The starting design is an 89-residue minibinder that lays its strands and neighbouring loops against the target, the XRE-family helix-turn-helix domain of a DNA-binding transcriptional regulator from Tissierellia.

Target sequence: MEKIKLGQTIKKYRIKKGITIRELSQTTSISTGFIGDIEANRSRPSYENLVKLVQALDIPIEDIFTTNK

Starting binder sequence: SPYDYQAFRDKEKGLKFLASVKEDGTVEILAPSKSGKKAVAYNSNQAAKEFLKENGYKNPDAALRRIARIYLDAVKNKAEFVEFEIDDQ

Predicted structure:
Amino acid sequence: MEKIKLGQTIKKYRIKKGITIRELSQTTSISTGFIGDIEANRSRPSYENLVKLVQALDIPIEDIFTTNK
Amino acid sequence: SPYDYQAFRDKEKGLKFLASVKEDGTVEILAPSKSGKKAVAYNSNQAAKEFLKENGYKNPDAALRRIARIYLDAVKNKAEFVEFEIDDQ
């Protein structure tokens, strides 16, 4: 069972949606620095921030699990 | 620090969701919409029970208690962010 790779998935969907870290920061109220840290897997988002990111980026829940795909 | 959320799967119902238990005992759920295209947040015990009812759980109160127990045990045992099995039993 592989670890879930939240940062890579969040970055993938931000780029797919065509928005910048600054634009995502404005939508979610998460700082640009922290979004950068999350995307690089330097920091783990809290549940509250994860919910905001998932909903802002329209991330399918199944992709959050980042399993053997 | 351990994750403050864990993943759950009910294989028979084809259901996957995230759950977190707050300090006051509230179970919050993040789950797919009916279309699967969006994530829907359930931010109270009542909303989480309604989610379970909508997805075919006959005993949503019991399922919610099991979700909370599994989550709290995972936190106590410093589990990685992994998928836990759950059902309507």

The binder's L18, L30, P32 and A39 cover a largely hydrophobic target surface formed by Y47, L50, V51, V54, I61 and F65. From the binder's loops, Y5 reaches target L6, Y47 and L50, while F81 rests against target I4 and L6. All structures and outcomes here come from computational prediction, not laboratory measurement. Each round mutates the working design, the best variant so far, and is compared with it.

## Round 1

Q: What do the binder mutations Y5→N and F8→V do together?

A: The modelled interface deteriorates. The binder's Y5 lies against target L6, S46, Y47 and L50 and hydrogen-bonds to the P45 backbone, whereas its first-strand F8 only grazes target F65. The variant cannot be placed reliably. Losing the ring at position 5 is a plausible cause, but the mutations are not tested separately.

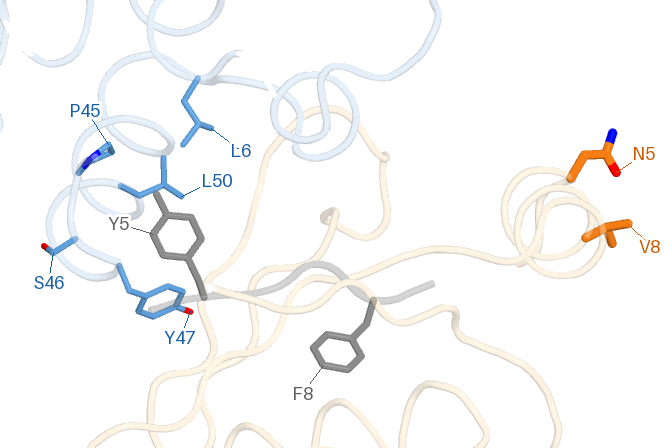
Y5→N and F8→V are overlaid on the earlier pose near target L6, Y47 and L50, with old side chains gray, new ones orange and target residues blue. Dashes in these pictures mark polar contacts in a single prediction; the text follows the consensus of the predictions, so the two can differ.

## Round 2

Q: How does the design fare with G36→Y and E83→F, both in loops?

A: The modelled interface deteriorates sharply. Binder G36 originally just brushes target P60, and binder E83 skims target M1 and F65. Aromatic rings may be too bulky here, or the loop may need glycine's flexibility, but no dependable pose emerges to settle it.

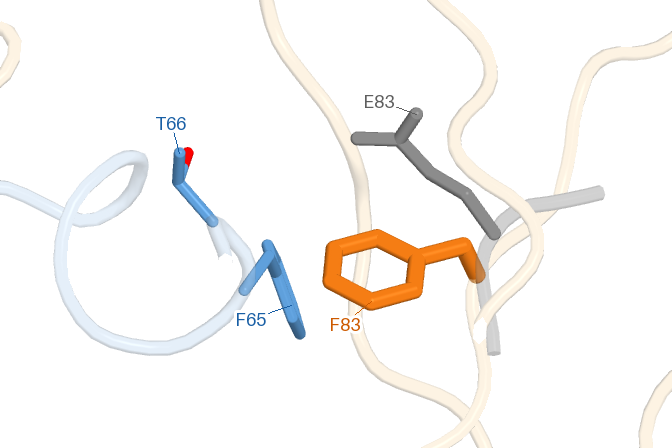
E83→F is shown beside target F65 and T66.

## Round 3

Q: What follows from L30→H in the third strand?

A: It makes the modelled interface deteriorate. Leucine nestles among target Y47, V51, V54 and I61, with a backbone hydrogen bond to Y47. Histidine's placement is uncertain, but its polar ring is probably a poor match for this oily patch.

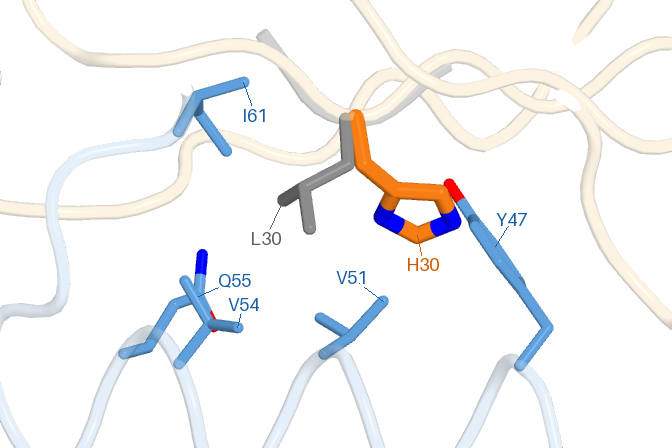
L30→H is superimposed on the earlier pose among target Y47, V51, V54 and I61.

## Round 4

Q: And L30→A, at the same position?

A: Again the modelled interface deteriorates, with no trustworthy pose. Alanine is nonpolar but too short to span the patch that leucine covers. Taken with histidine, this suggests that the site needs both reach and hydrophobicity.

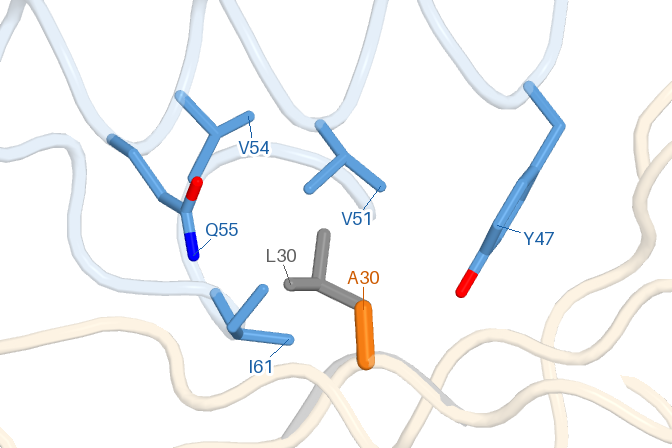
L30→A appears with target Y47, V51, V54 and I61.

## Round 5

Q: What is the effect of Y5→F, which removes a hydroxyl group?

A: The modelled interface improves, and F5 enters the working design. Phenylalanine keeps tyrosine's contacts with target L6, S46, Y47 and L50, and leans on P45 instead of hydrogen-bonding to its backbone. Binder F81 also gains contact with target I64. This mostly nonpolar site seems to value the ring more than the hydrogen bond, which may not repay the cost of taking a hydroxyl out of water.

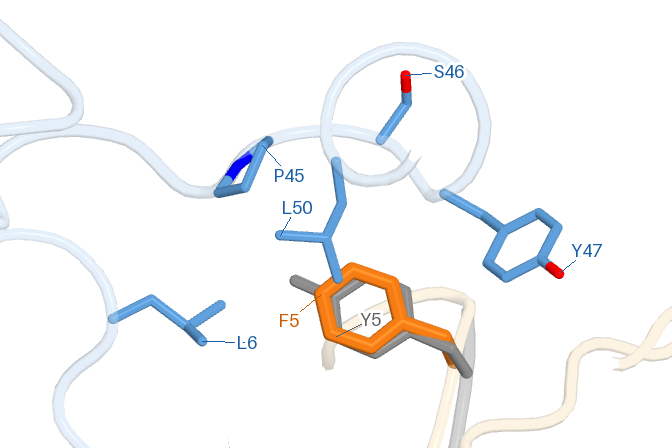
Y5→F is shown among target L6, P45, S46, Y47 and L50.

## Round 6

Q: What happens when the C-terminal loop takes F81→D and E83→V?

A: Together they improve the modelled interface, and both are kept. Where binder F81 touches target I4 and I64, D81 stays against I4 and forms a backbone-to-backbone hydrogen bond with it. Binder V83 retains glutamate's contact with target F65 and adds E2 and K3. Elsewhere, target R44 trades binder S1 and Y3 for F5, binder R9 reaches target E2, and binder L18 leaves target I64. The loop may now fit the target's N-terminal stretch better, though neither mutation can be credited alone.

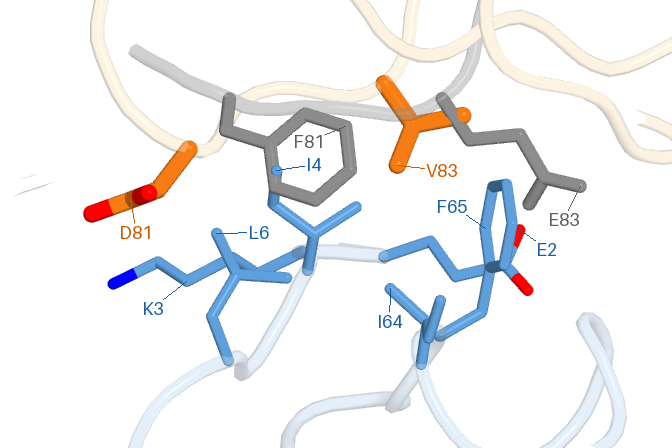
F81→D and E83→V are drawn with target E2, K3, I4, I64 and F65.

## Round 7

Q: What comes of pairing Y3→W with N45→Q?

A: The modelled interface improves, so the working design takes both. Binder Y3 has no lasting target contact at this stage, while W3 forms a backbone-to-backbone hydrogen bond with target Y47. Binder F5 loses contact with target S46. Position 45, in the binder's first helix, has no consistent target partner before or after. Tryptophan may settle the loop, but an indirect contribution from glutamine remains possible.

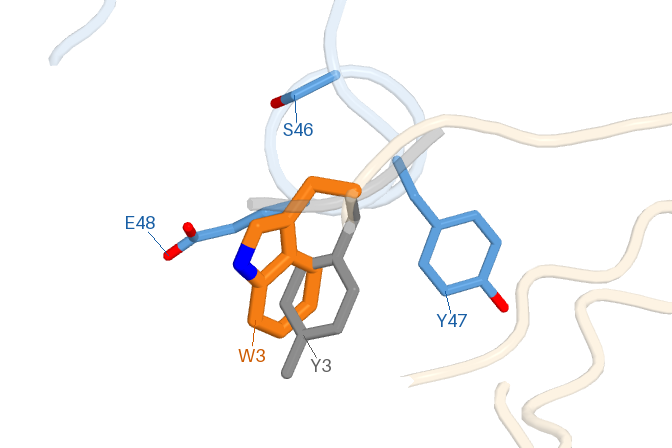
Y3→W appears beside target S46, Y47 and E48.

## Round 8

Q: How does the design respond to I29→Q in the third strand?

A: The modelled interface deteriorates greatly, and the variant has no reliable placement. Binder I29 hydrogen-bonds to target Y47 through its backbone, which glutamine could also do, so the contacts do not explain the result. Isoleucine may support the strand or the binder's fold.

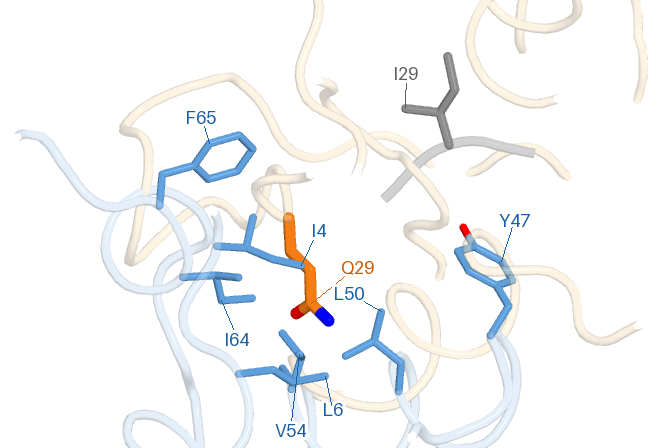
I29→Q is overlaid on the earlier pose with target Y47, L50, V54 and F65.

## Round 9

Q: What do the strand mutations R9→V and S20→P bring?

A: A large deterioration of the modelled interface follows. Binder R9 forms a salt bridge with target E2, and binder S20 sits against target Y47. The new contacts are uncertain. Valine cannot replace the charge and proline tends to disrupt strands, so either could be responsible.

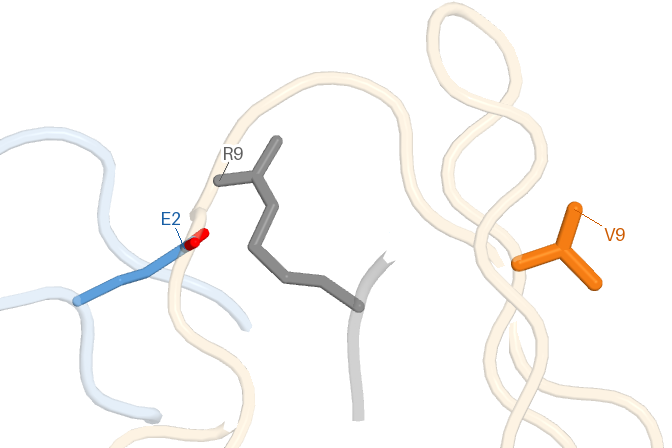
R9→V is laid over the earlier pose next to target E2.

## Round 10

Q: What about P32→I and A39→V, in the third and fourth strands?

A: Here the modelled interface deteriorates severely. Both original residues touch target I61. Their branched replacements might crowd it, or losing proline might alter the backbone, but the predicted arrangement is too uncertain to tell.

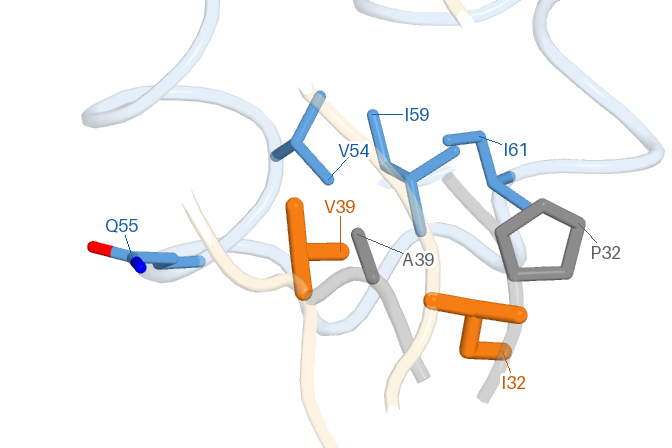
P32→I and A39→V are shown near target V54, Q55, I59 and I61.

## Round 11

Q: How do L18→H and D81→A compare with the working design?

A: The modelled interface deteriorates markedly, leaving no credible pose. Binder L18, in the second strand, meets target L50 and F65. Binder D81 holds target I4 and forms a salt bridge with target R44. The pair puts polarity on a hydrophobic surface and removes a complementary charge, and either could hurt.

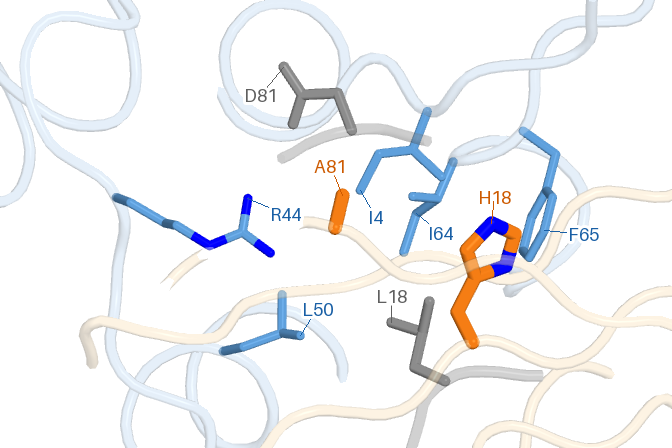
L18→H and D81→A are superimposed on the earlier pose with target I4, R44, L50 and F65.

## Round 12

Q: What results from the adjacent mutations F5→W and Q6→W?

A: The modelled interface deteriorates. Binder W5 keeps most of phenylalanine's neighbours and hydrogen-bonds to the backbone of target P45. Binder Q6 only skims target R44, and W6 finds no stable partner. Binder P2 and W3 gain contact with R44, but the binder loses its W3 backbone bond to target Y47, its D4 salt bridge to target R44 and its R9 contact with target E2. The added bulk seems to rearrange the loop at a net cost.

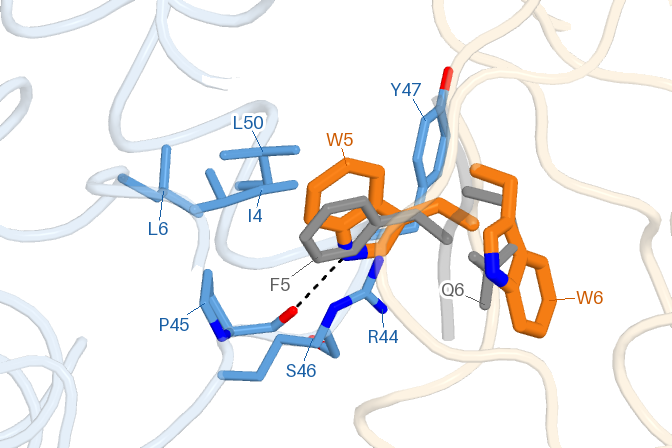
F5→W and Q6→W appear with target L6, R44, P45, Y47 and L50.

## Round 13

Q: What does K16→M do in the second strand?

A: It causes the modelled interface to deteriorate steeply. Methionine still lies against target E62 and F65 but cannot make lysine's salt bridges to target E2 and E62. Binder R9 also lets go of target E2, and binder F5 of target L6, although binder L18 gains target I64. Positive charge therefore appears important beside these glutamates.

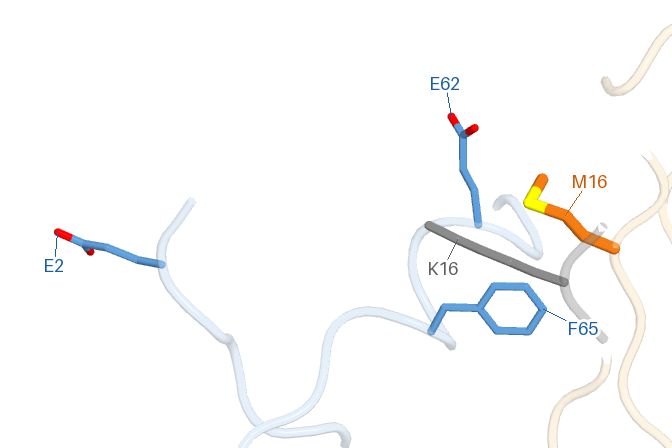
K16→M is shown with target E2, E62 and F65.

## Round 14

Q: What is the effect of reversing a loop charge with E80→K?

A: The modelled interface is essentially unchanged, and the working design keeps E80. Glutamate rests against target R44, whereas lysine makes a backbone hydrogen bond to it. Charge seems to matter little at this position.

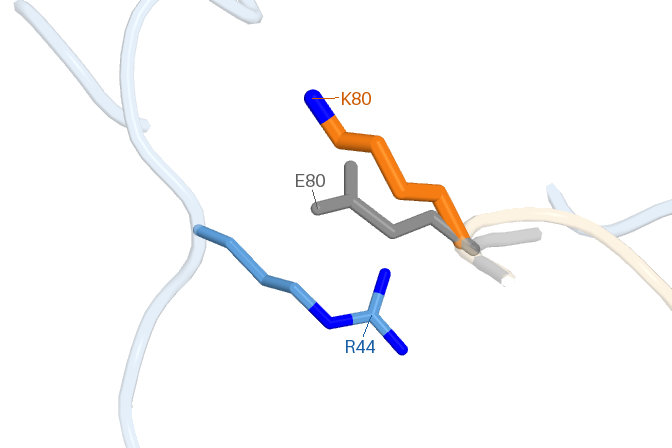
E80→K is drawn beside target R44.

## Round 15

Q: What happens with A39→W and A41→T in the fourth strand?

A: The modelled interface deteriorates substantially. Binder A39 touches only target I61, while W39 spreads over target V54, I59, I61 and I64 and hydrogen-bonds with Q55 and I59. Binder position 41 goes from grazing target Q55 to contacting V51. Despite these and other gains, binder L30 loses target V54 and I61, suggesting that the new bulk displaces a better-fitting leucine.

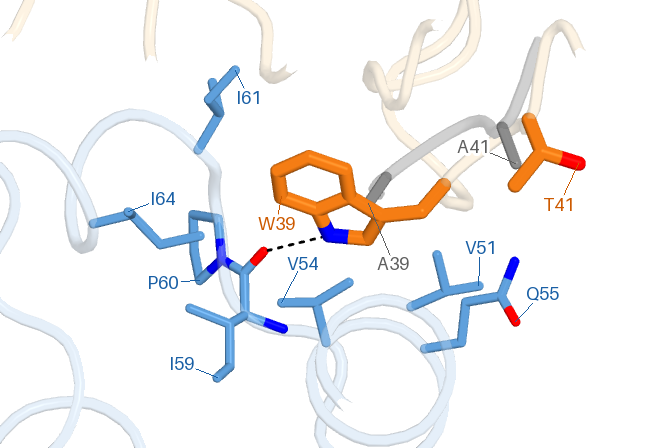
A39→W and A41→T appear among target V51, V54, Q55, I59, I61 and I64.

## Round 16

Q: How does V83→N fare in the C-terminal loop?

A: The modelled interface deteriorates sharply. Valine fits against target E2, K3 and F65, but asparagine merely brushes F65, T66 and N68. The binder shifts, and its F5 loses target R44 and P45. A compact nonpolar side chain at position 83 probably helps anchor the whole pose.

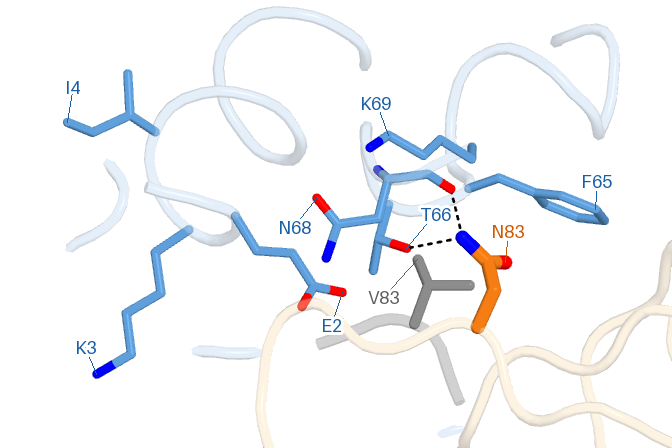
V83→N is shown with target E2, K3, F65, T66 and N68.

## Round 17

Q: What do W3→Y and D81→E do in combination?

A: With this pair, the modelled interface deteriorates greatly. Binder Y3 touches target L6 and hydrogen-bonds to R44, but lacks tryptophan's backbone bond to target Y47. Binder E81 preserves the salt bridge to target R44 while losing both the contact and the backbone bond with target I4. The lost backbone pairing is a likely cause, though each mutation's share is unknown.

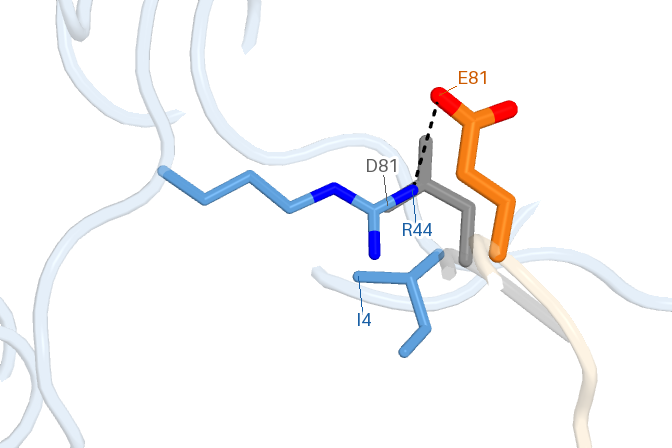
D81→E appears beside target I4 and R44.

## What the target wants

The best design overall is the working design from round 7, carrying Y3→W, Y5→F, N45→Q, F81→D and E83→V. Its modelled interface is confidently predicted and greatly improved over the start.

Final binder sequence: SPWDFQAFRDKEKGLKFLASVKEDGTVEILAPSKSGKKAVAYNSQQAAKEFLKENGYKNPDAALRRIARIYLDAVKNKAEDVVFEIDDQ

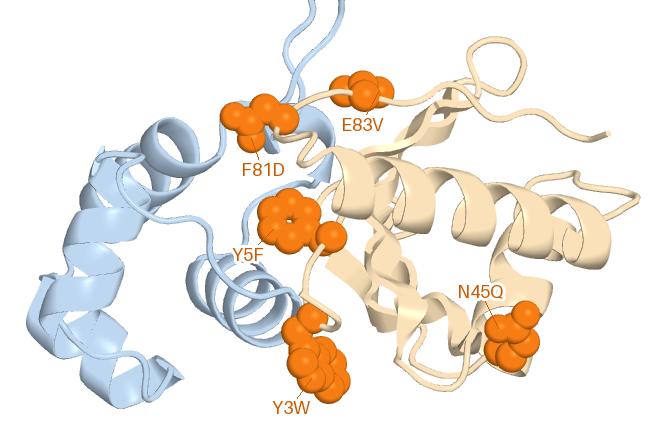
The whole final complex shows the target in pale blue and the binder in pale orange, with side chains that differ from the start as orange spheres.

The predictions favor a closely fitted hydrophobic centre. That means phenylalanine at binder position 5 against target L6, Y47 and L50, leucine at 30 against target V51, V54 and I61, and valine at 83 beside target F65. Binder L18, P32 and a small A39 complete this surface, though they are varied only alongside other mutations.

Around that centre, they favor a positive side chain at binder position 16 for target E2 and E62, with binder R9 probably helping. Binder W3 and D81, each introduced in a pair, supply backbone hydrogen bonds to target Y47 and I4. Binder position 80 tolerates either charge.

The predictions disfavor the polar replacements tried at binder positions 29, 30 and 83, shortening L30, and neutralizing K16. On the weaker evidence of paired mutations, they also argue against proline at 20 and extra bulk at 5 or 39, where tryptophan's new contacts come with the loss of existing ones.